Scientist: The surface this nanobody covers is a helix with neighboring loops and strands on a bacterial RelE/ParE family toxin, from a type II toxin-antitoxin system.

The target is: MVFIESSRFSDRRRRYLDDDAFRSLQNLILMHPEQGRLIRGGRGLRKIRFAPSGRGKSGAFRVIYYLAVGESIIYLLDLYSKSDKDDLTPDEIKALAALIKP

The starting binder is: QVQLVESGGGLVQAGDSLRLSCAASGRTFIVTSYGWFRQAPGKERERVASIRRRSGGTDYADSVKGRFTISRDNAKRTLYLQMNTLKPEDTAVYYCAAVDDDNGLYWGQGTQVTVSS

Computed backbone of the complex, before any changes:
């Protein structure tokens, strides 16, 4: 299983997660790659909640990803804090889905 | 909190079988899934197998499909990994893992498995 990051995900990961926290996120997803909730209208995009160790629920992030089952690839598309953003707009979902298939 | 203790590791020859066990304890957290990961020297930790608590749905890494079987005894709160047809490439520290209902990821201490050619 290979992880591929969008430029948006990479930029935000560098701001918000140290290497240990990022590795923990990867291992959480790898436990069951299909565990993230399918996003309505997201064309297969999934959302999973992630809290770095020692942060509690108030420090939680939302991670948007796509599981390419046939290719054994996980696309990490977006990362955001709930305190910064409540939910993705339909236009944002459409834009993220376009990164996988235009 | 969940406490995880692995056992059953050791030194074996290629083609042999081993069964790993992981005793899970803890009274305050709900576990939603269990798994086995492994880490070979100089490599990143990788998921080997996982099992969902409620459905019993399993998932395996491609490198172990058909050779390894994850199972769980609910009464004993014990997770197993049956490893058949072991190869030198399976040499690693094997870790038991659990995910709680808040997506917290918990690890055991690990058990060494060494497969000689």
């Amino acid at each position: 299983m290979v992880f591929i990051e969008s430029s948006r995900f990479s930029d935000r990961r560098r701001r918000y997660l140290d290497d240990d926290a990022f590795r923990s996120l990867q291992n959480l997803i790898l436990m069951h790659p299909e565990q993230g909730r399918l996003i309505r209208g997201g064309r297969g995009l999934r959302k999973i909640r992630f809290a770095p160790s020692g942060r509690g629920k108030s420090g939680a992030f939302r991670v948007i990803y796509y599981l390419a089952v046939g290719e054994s690839i996980i696309y990490l598309l977006d990362l955001y804090s709930k305190s910064d953003k409540d939910d993705l707009t339909p236009d944002e979902i459409k834009a993220l889905a376009a990164l996988i298939k235009p | 909190q969940v406490q995880l203790v692995e056992s059953g590791g050791g030194l074996v020859q290629a083609g042999d079988s081993l069964r790993l066990s992981c005793a899970a304890s803890g009274r305050t957290f709900i576990v939603t899934s269990y798994g086995w990961f492994r880490q070979a020297p100089g490599k990143e930790r990788e998921r080997v197998a996982s099992i969902r608590r409620r459905s019993g749905g399993t998932d395996y890494a491609d490198s172990v499909k058909g050779r390894f079987t994850i199972s769980r005894d609910n009464a004993k709160r014990t997770l197993y990994l049956q490893m058949n047809t072991l190869k030198p490439e399976d040499t690693a520290v094997y870790y038991c893992a659990a995910v709680d209902d808040d997506n917290g990821l918990y690890w055991g201490q690990g058990t060494q498995v060494t497969v000689s050619s």

Colleague: All structures and binding effects here are inferred by computation, not observed. Numbering is sequential along each chain, not an antibody scheme. Swaps are always in the binder, made on the running best.

Scientist: The first round swaps S to L at position 50, A to E at 97 and L to E at 105. What do the originals touch?

Colleague: S50, in CDR2, hydrogen-bonds to target H32 and the M31 backbone. In CDR3, A97 grazes target M31 and L105 rests against N27. Predicted binding is greatly reduced, with no reliable pose. Added bulk or charge may be responsible.

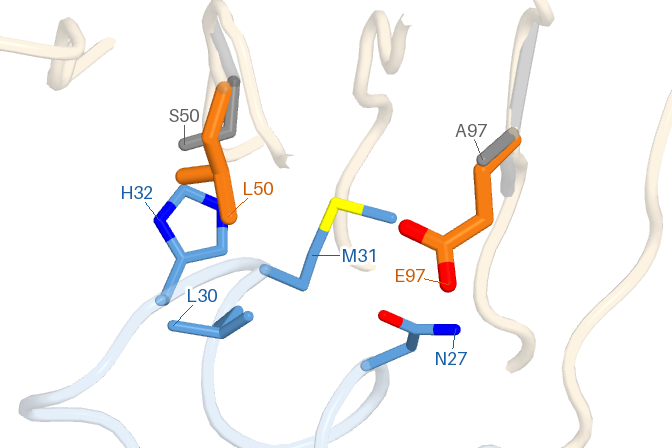
S to L at 50 and A to E at 97, overlaid on the earlier pose, with old side chains gray, new ones orange and target N27, L30, M31 and H32 blue. Each close-up shows one of several predicted models, with close polar atoms joined by dashes; the text goes by what most predictions agree on, which may be fewer bonds.

Scientist: What about R to Y at 52 and G to H at 104?

Colleague: R52 lies against target H32, while G104 has no stable contact. The variant ranks better and becomes the running best. Y52 keeps that contact, and H104 brushes target A51 and S53. An aromatic ring may suit the target histidine.

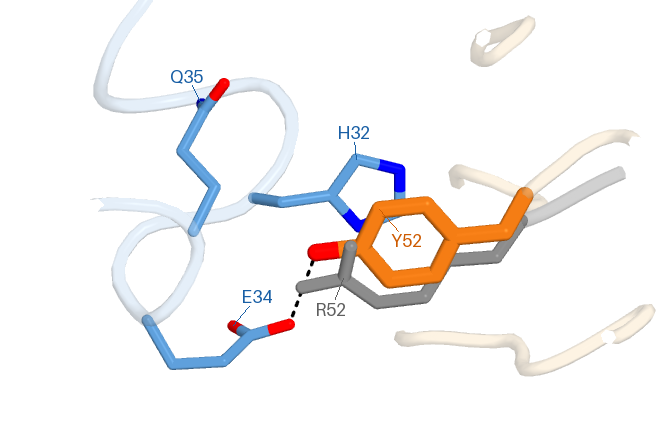
R to Y at 52, near target H32, E34 and Q35.

Scientist: And G to Y at 35, in CDR1, with Y to N at 52?

Colleague: G35 skims target M31, and Y52 meets H32. This scores far below the running best. No dependable pose emerges, so crowding near M31 is only a guess.

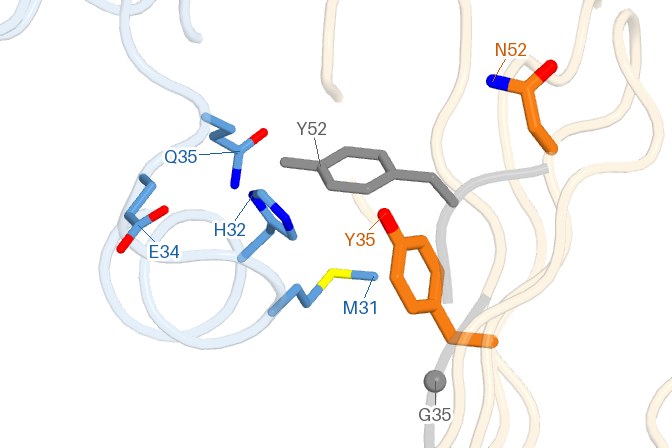
G to Y at 35 and Y to N at 52, near target M31 and H32.

Scientist: In CDR3, D to T at 102 and N to S at 103?

Colleague: D102 forms salt bridges with target R49 and K57, while N103 contacts target L28 and hydrogen-bonds to the R49 backbone. The predicted effect is negative. T102 makes a backbone hydrogen bond to R49, but S103 has only faint contacts. The lost polar interactions probably matter.

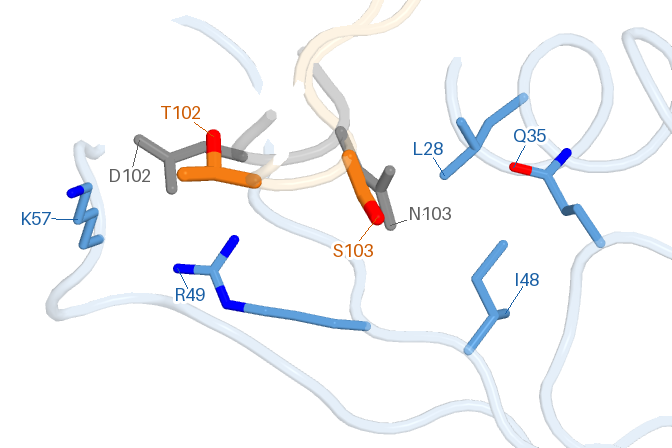
D to T at 102 and N to S at 103, near target L28, R49 and K57.

Scientist: Y to V at 52 with D to W at 59?

Colleague: Y52 leans on target H32, and D59 just reaches P33. The pair ranks worse. V52 still meets H32, perhaps with too little surface. W59 finds no steady partner, and binder S50 loses its packing against target M31.

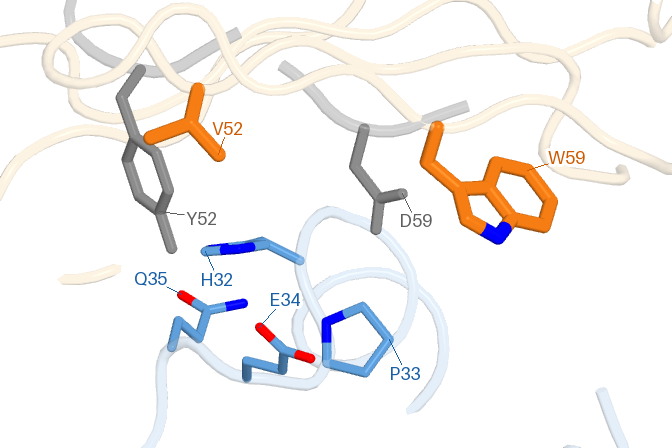
Y to V at 52 and D to W at 59, near target H32 and P33.

Scientist: How about Y to L at 34, S to I at 50 and H to Y at 104?

Colleague: Y34 grazes target M31, S50 holds its two hydrogen bonds, and H104 brushes target A51 and S53. This is expected to reduce affinity sharply. I50 and Y104 pack against M31 and A51 respectively, but isoleucine lacks serine's hydroxyl, and the missing bonds are a likely cost.

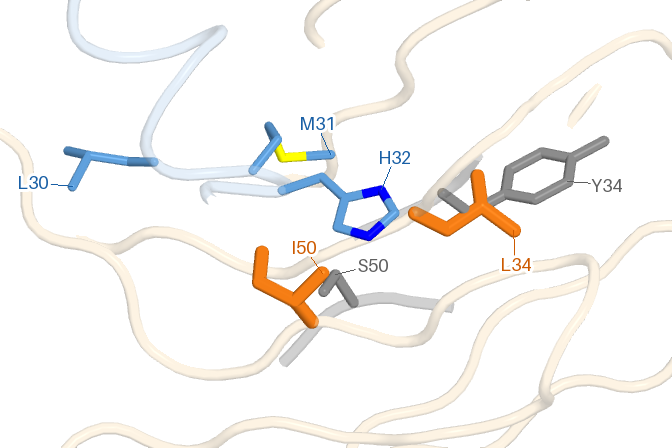
S to I at 50 and Y to L at 34, near target M31 and H32.

Scientist: S to K at 50, A to S at 98 and N to S at 103?

Colleague: S50 and N103 both bond to the target backbone, whereas A98 has no lasting contact. Predicted binding is reduced. K50 and S98 touch only lightly, and S103 sits against target L28 and I48. New hydrogen bonds from binder T32 and S33 apparently fail to compensate.

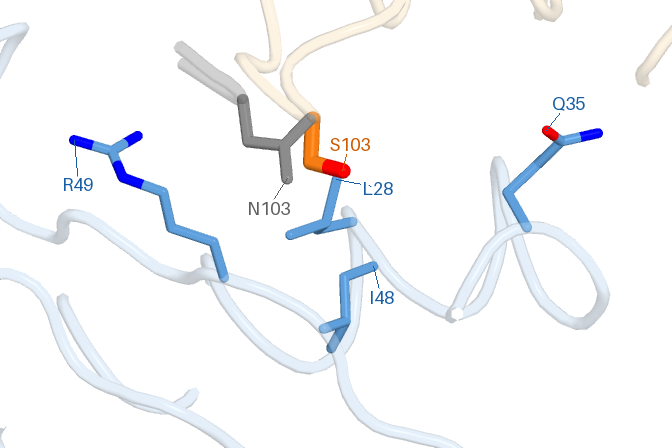
N to S at 103, near target L28, I48 and R49.

Scientist: Y to F at 52 and H to N at 104?

Colleague: Y52 covers target H32, and H104 skims A51 and S53. Predicted binding is essentially unchanged, so the running best stays. F52 keeps the packing and N104 grazes A51, suggesting that neither the tyrosine hydroxyl nor the binder histidine is essential.

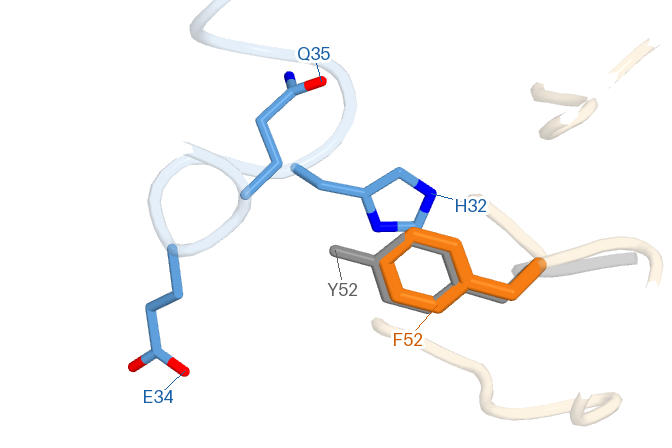
Y to F at 52, near target H32.

Scientist: What of D to L at 59 and L to H at 105?

Colleague: D59 lightly touches target P33, and L105 lies on N27. The variant ranks far worse, without a trustworthy pose. Contacts cannot explain it, though the first round also replaces L105 and loses its pose.

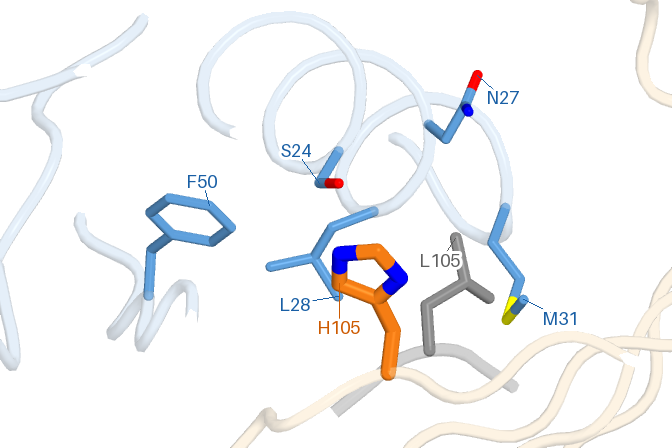
L to H at 105, near target N27, L28 and M31.

Scientist: N to V at 103 with H to K at 104?

Colleague: N103 holds target L28 and the R49 backbone, while H104 is peripheral. This scores below the running best. V103 nestles against target L28 and I48, and K104 has no steady contact. Packing seems a poor substitute for the hydrogen bond.

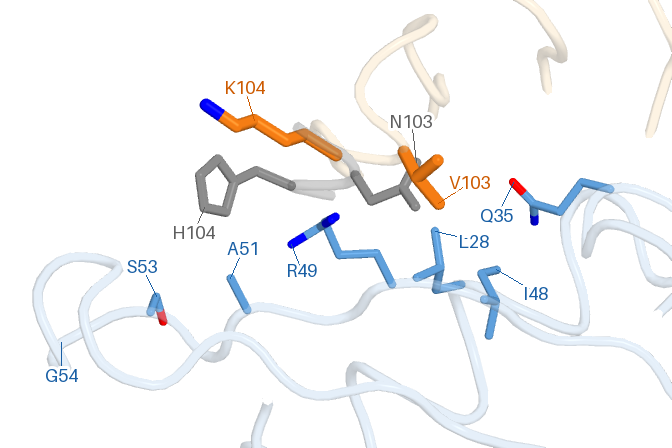
N to V at 103 and H to K at 104, near target L28, I48 and R49.

Scientist: I to Q at 51 and V to M at 99?

Colleague: I51 grazes target H32, and V99 rests on L28 and M31. The predicted effect is positive, and both swaps carry forward. The new residues keep those contacts, while binder S33 gains a hydrogen bond to H32 and L105 reaches M31. Flexible methionine may fill this hydrophobic patch better, though neither swap is isolated.

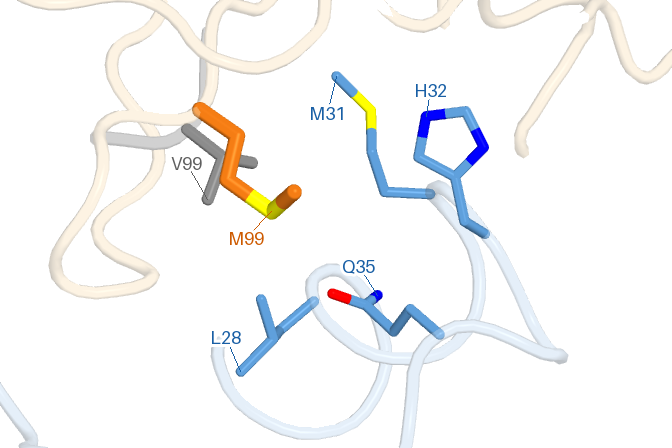
V to M at 99, near target L28 and M31.

Scientist: Suppose three positions revert: Q to I at 51, Y to R at 52 and H to G at 104?

Colleague: Q51 skims target H32, Y52 lies against it, and H104 brushes target A51. Predicted binding is greatly reduced, even though R52 keeps the H32 contact and adds a salt bridge to target E34. Losing the ring may contribute, and M99 alone appears insufficient.

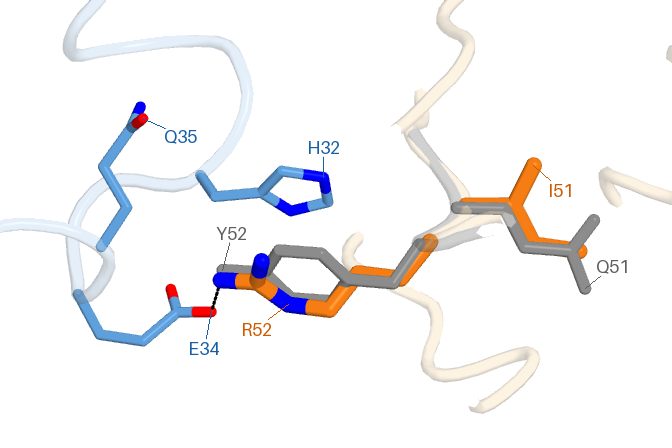
Y to R at 52 and Q to I at 51, near target H32 and E34.

Scientist: Y to W at 52, A to S at 97 and D to E at 102?

Colleague: Y52 contacts target H32, A97 grazes M31, and D102 pairs with R49. This is expected to enhance affinity and becomes the running best. W52 spans target H32 and Q35 and hydrogen-bonds to H32, as binder D59 now does. S97 and E102 touch only faintly. The larger ring plausibly helps offset the lost salt bridge.

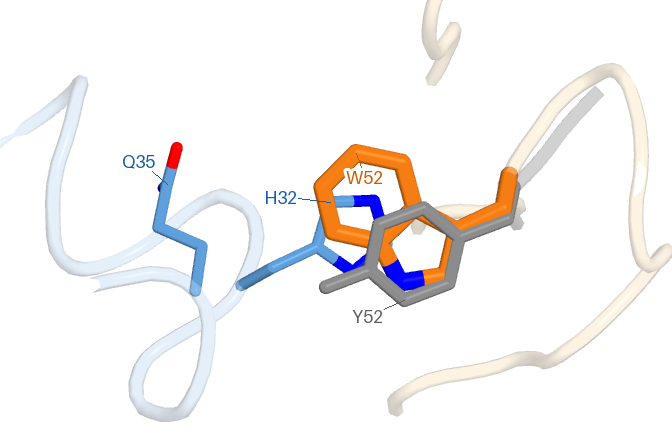
Y to W at 52, near target H32 and Q35.

Scientist: Then W to Y at 52 with E to D at 102?

Colleague: W52 engages target H32 and Q35, while E102 hardly reaches R49. The variant ranks worse. D102 restores the salt bridge and Y52 bonds to target E34, but binder D59 loses its H32 bond and sits near E34, where like charges may repel.

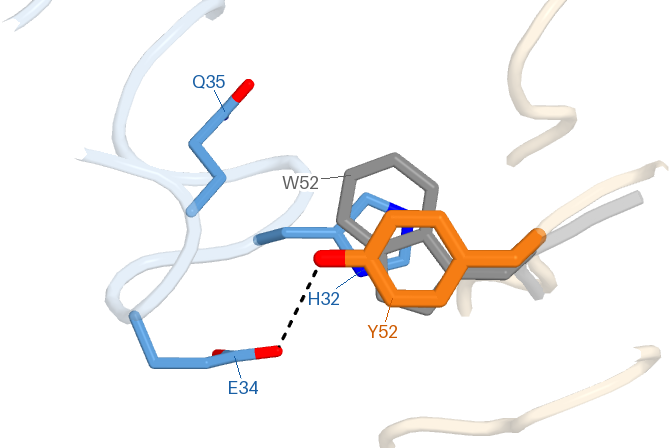
W to Y at 52, near target H32, E34 and Q35.

Scientist: And W to Y at 52 with S to A at 97?

Colleague: W52 has those same partners, and S97 skims target M31. The predicted effect is negative. Y52 still lies against target H32, but neither it nor D59 bonds there. Together with the previous round, this points toward tryptophan without isolating it.

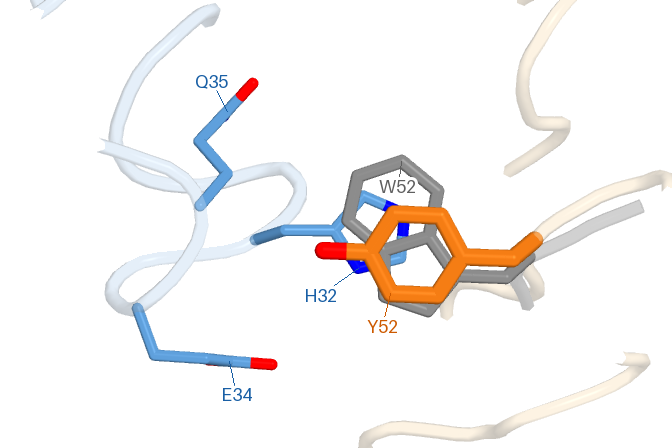
W to Y at 52, beside target H32 and Q35.

Scientist: Y to T at 34 and N to R at 103?

Colleague: Y34 grazes target M31, and N103 holds L28 and the R49 backbone. This scores far below the running best. R103 bonds to target Q35 instead of R49, while binder S33 and S50 lose their H32 bonds. The long arginine may shift the interface.

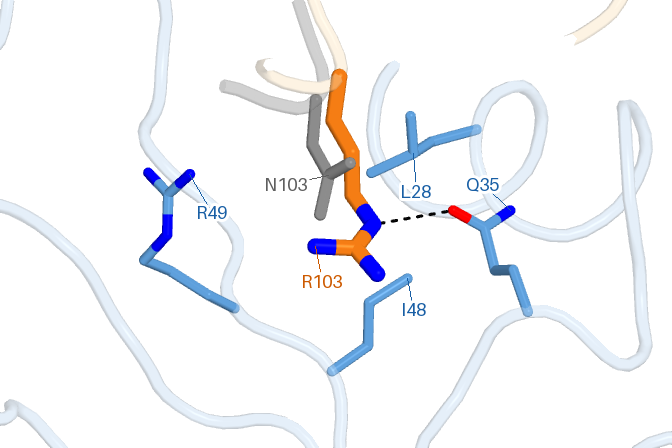
N to R at 103, near target L28, Q35 and R49.

Scientist: W to Y at 52, S to G at 55 and S to A at 97?

Colleague: W52 covers target H32 and Q35, S55 has no steady partner, and S97 brushes target M31. Predicted binding is reduced. Y52 still meets H32 and G55 adds no contact. Positions 50, 52 and 59 all lose their H32 bonds, a likely cause.

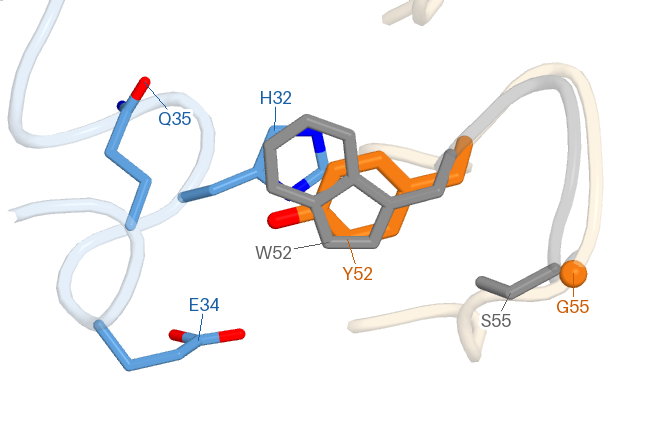
W to Y at 52 and S to G at 55, near target H32 and Q35.

Scientist: Which design is best overall?

Colleague: The one carrying Q51, W52, S97, M99, E102 and H104. It ranks far better than the start, with a confidently predicted interface: QVQLVESGGGLVQAGDSLRLSCAASGRTFIVTSYGWFRQAPGKERERVASQWRRSGGTDYADSVKGRFTISRDNAKRTLYLQMNTLKPEDTAVYYCSAMDDENHLYWGQGTQVTVSS

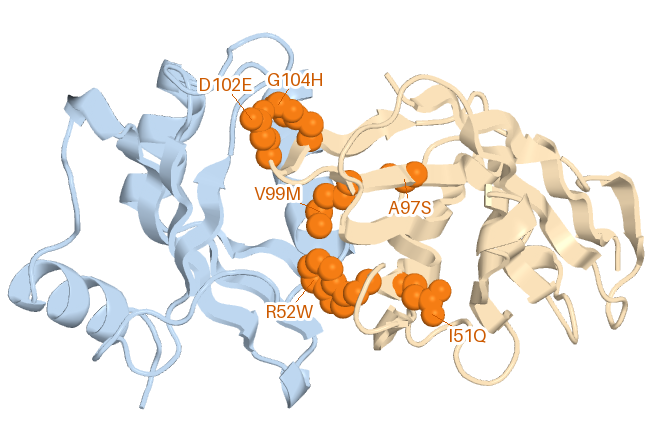
The final complex, with the target pale blue, the binder pale orange and changed side chains as orange spheres.

Scientist: So what does this target want from a binder?

Colleague: The predictions favor surrounding target H32 with a large aromatic at 52, preferably tryptophan, and hydrogen-bonding partners at 33, 50 and 59. They favor a hydrophobic side chain at 99 over target L28 and M31, with compact, polar S50 and N103 bonding to the target backbone. Binder L105 and framework F37, R47 and W107 cover the helix around target N27, L30 and M31.

Because swaps come in groups, individual preferences remain inferences. Still, the predictions argue against bulk at 35 or 50, polar replacements at 105, exchanging N103's hydrogen bond for packing, and gaining salt bridges at the expense of the contacts around target H32.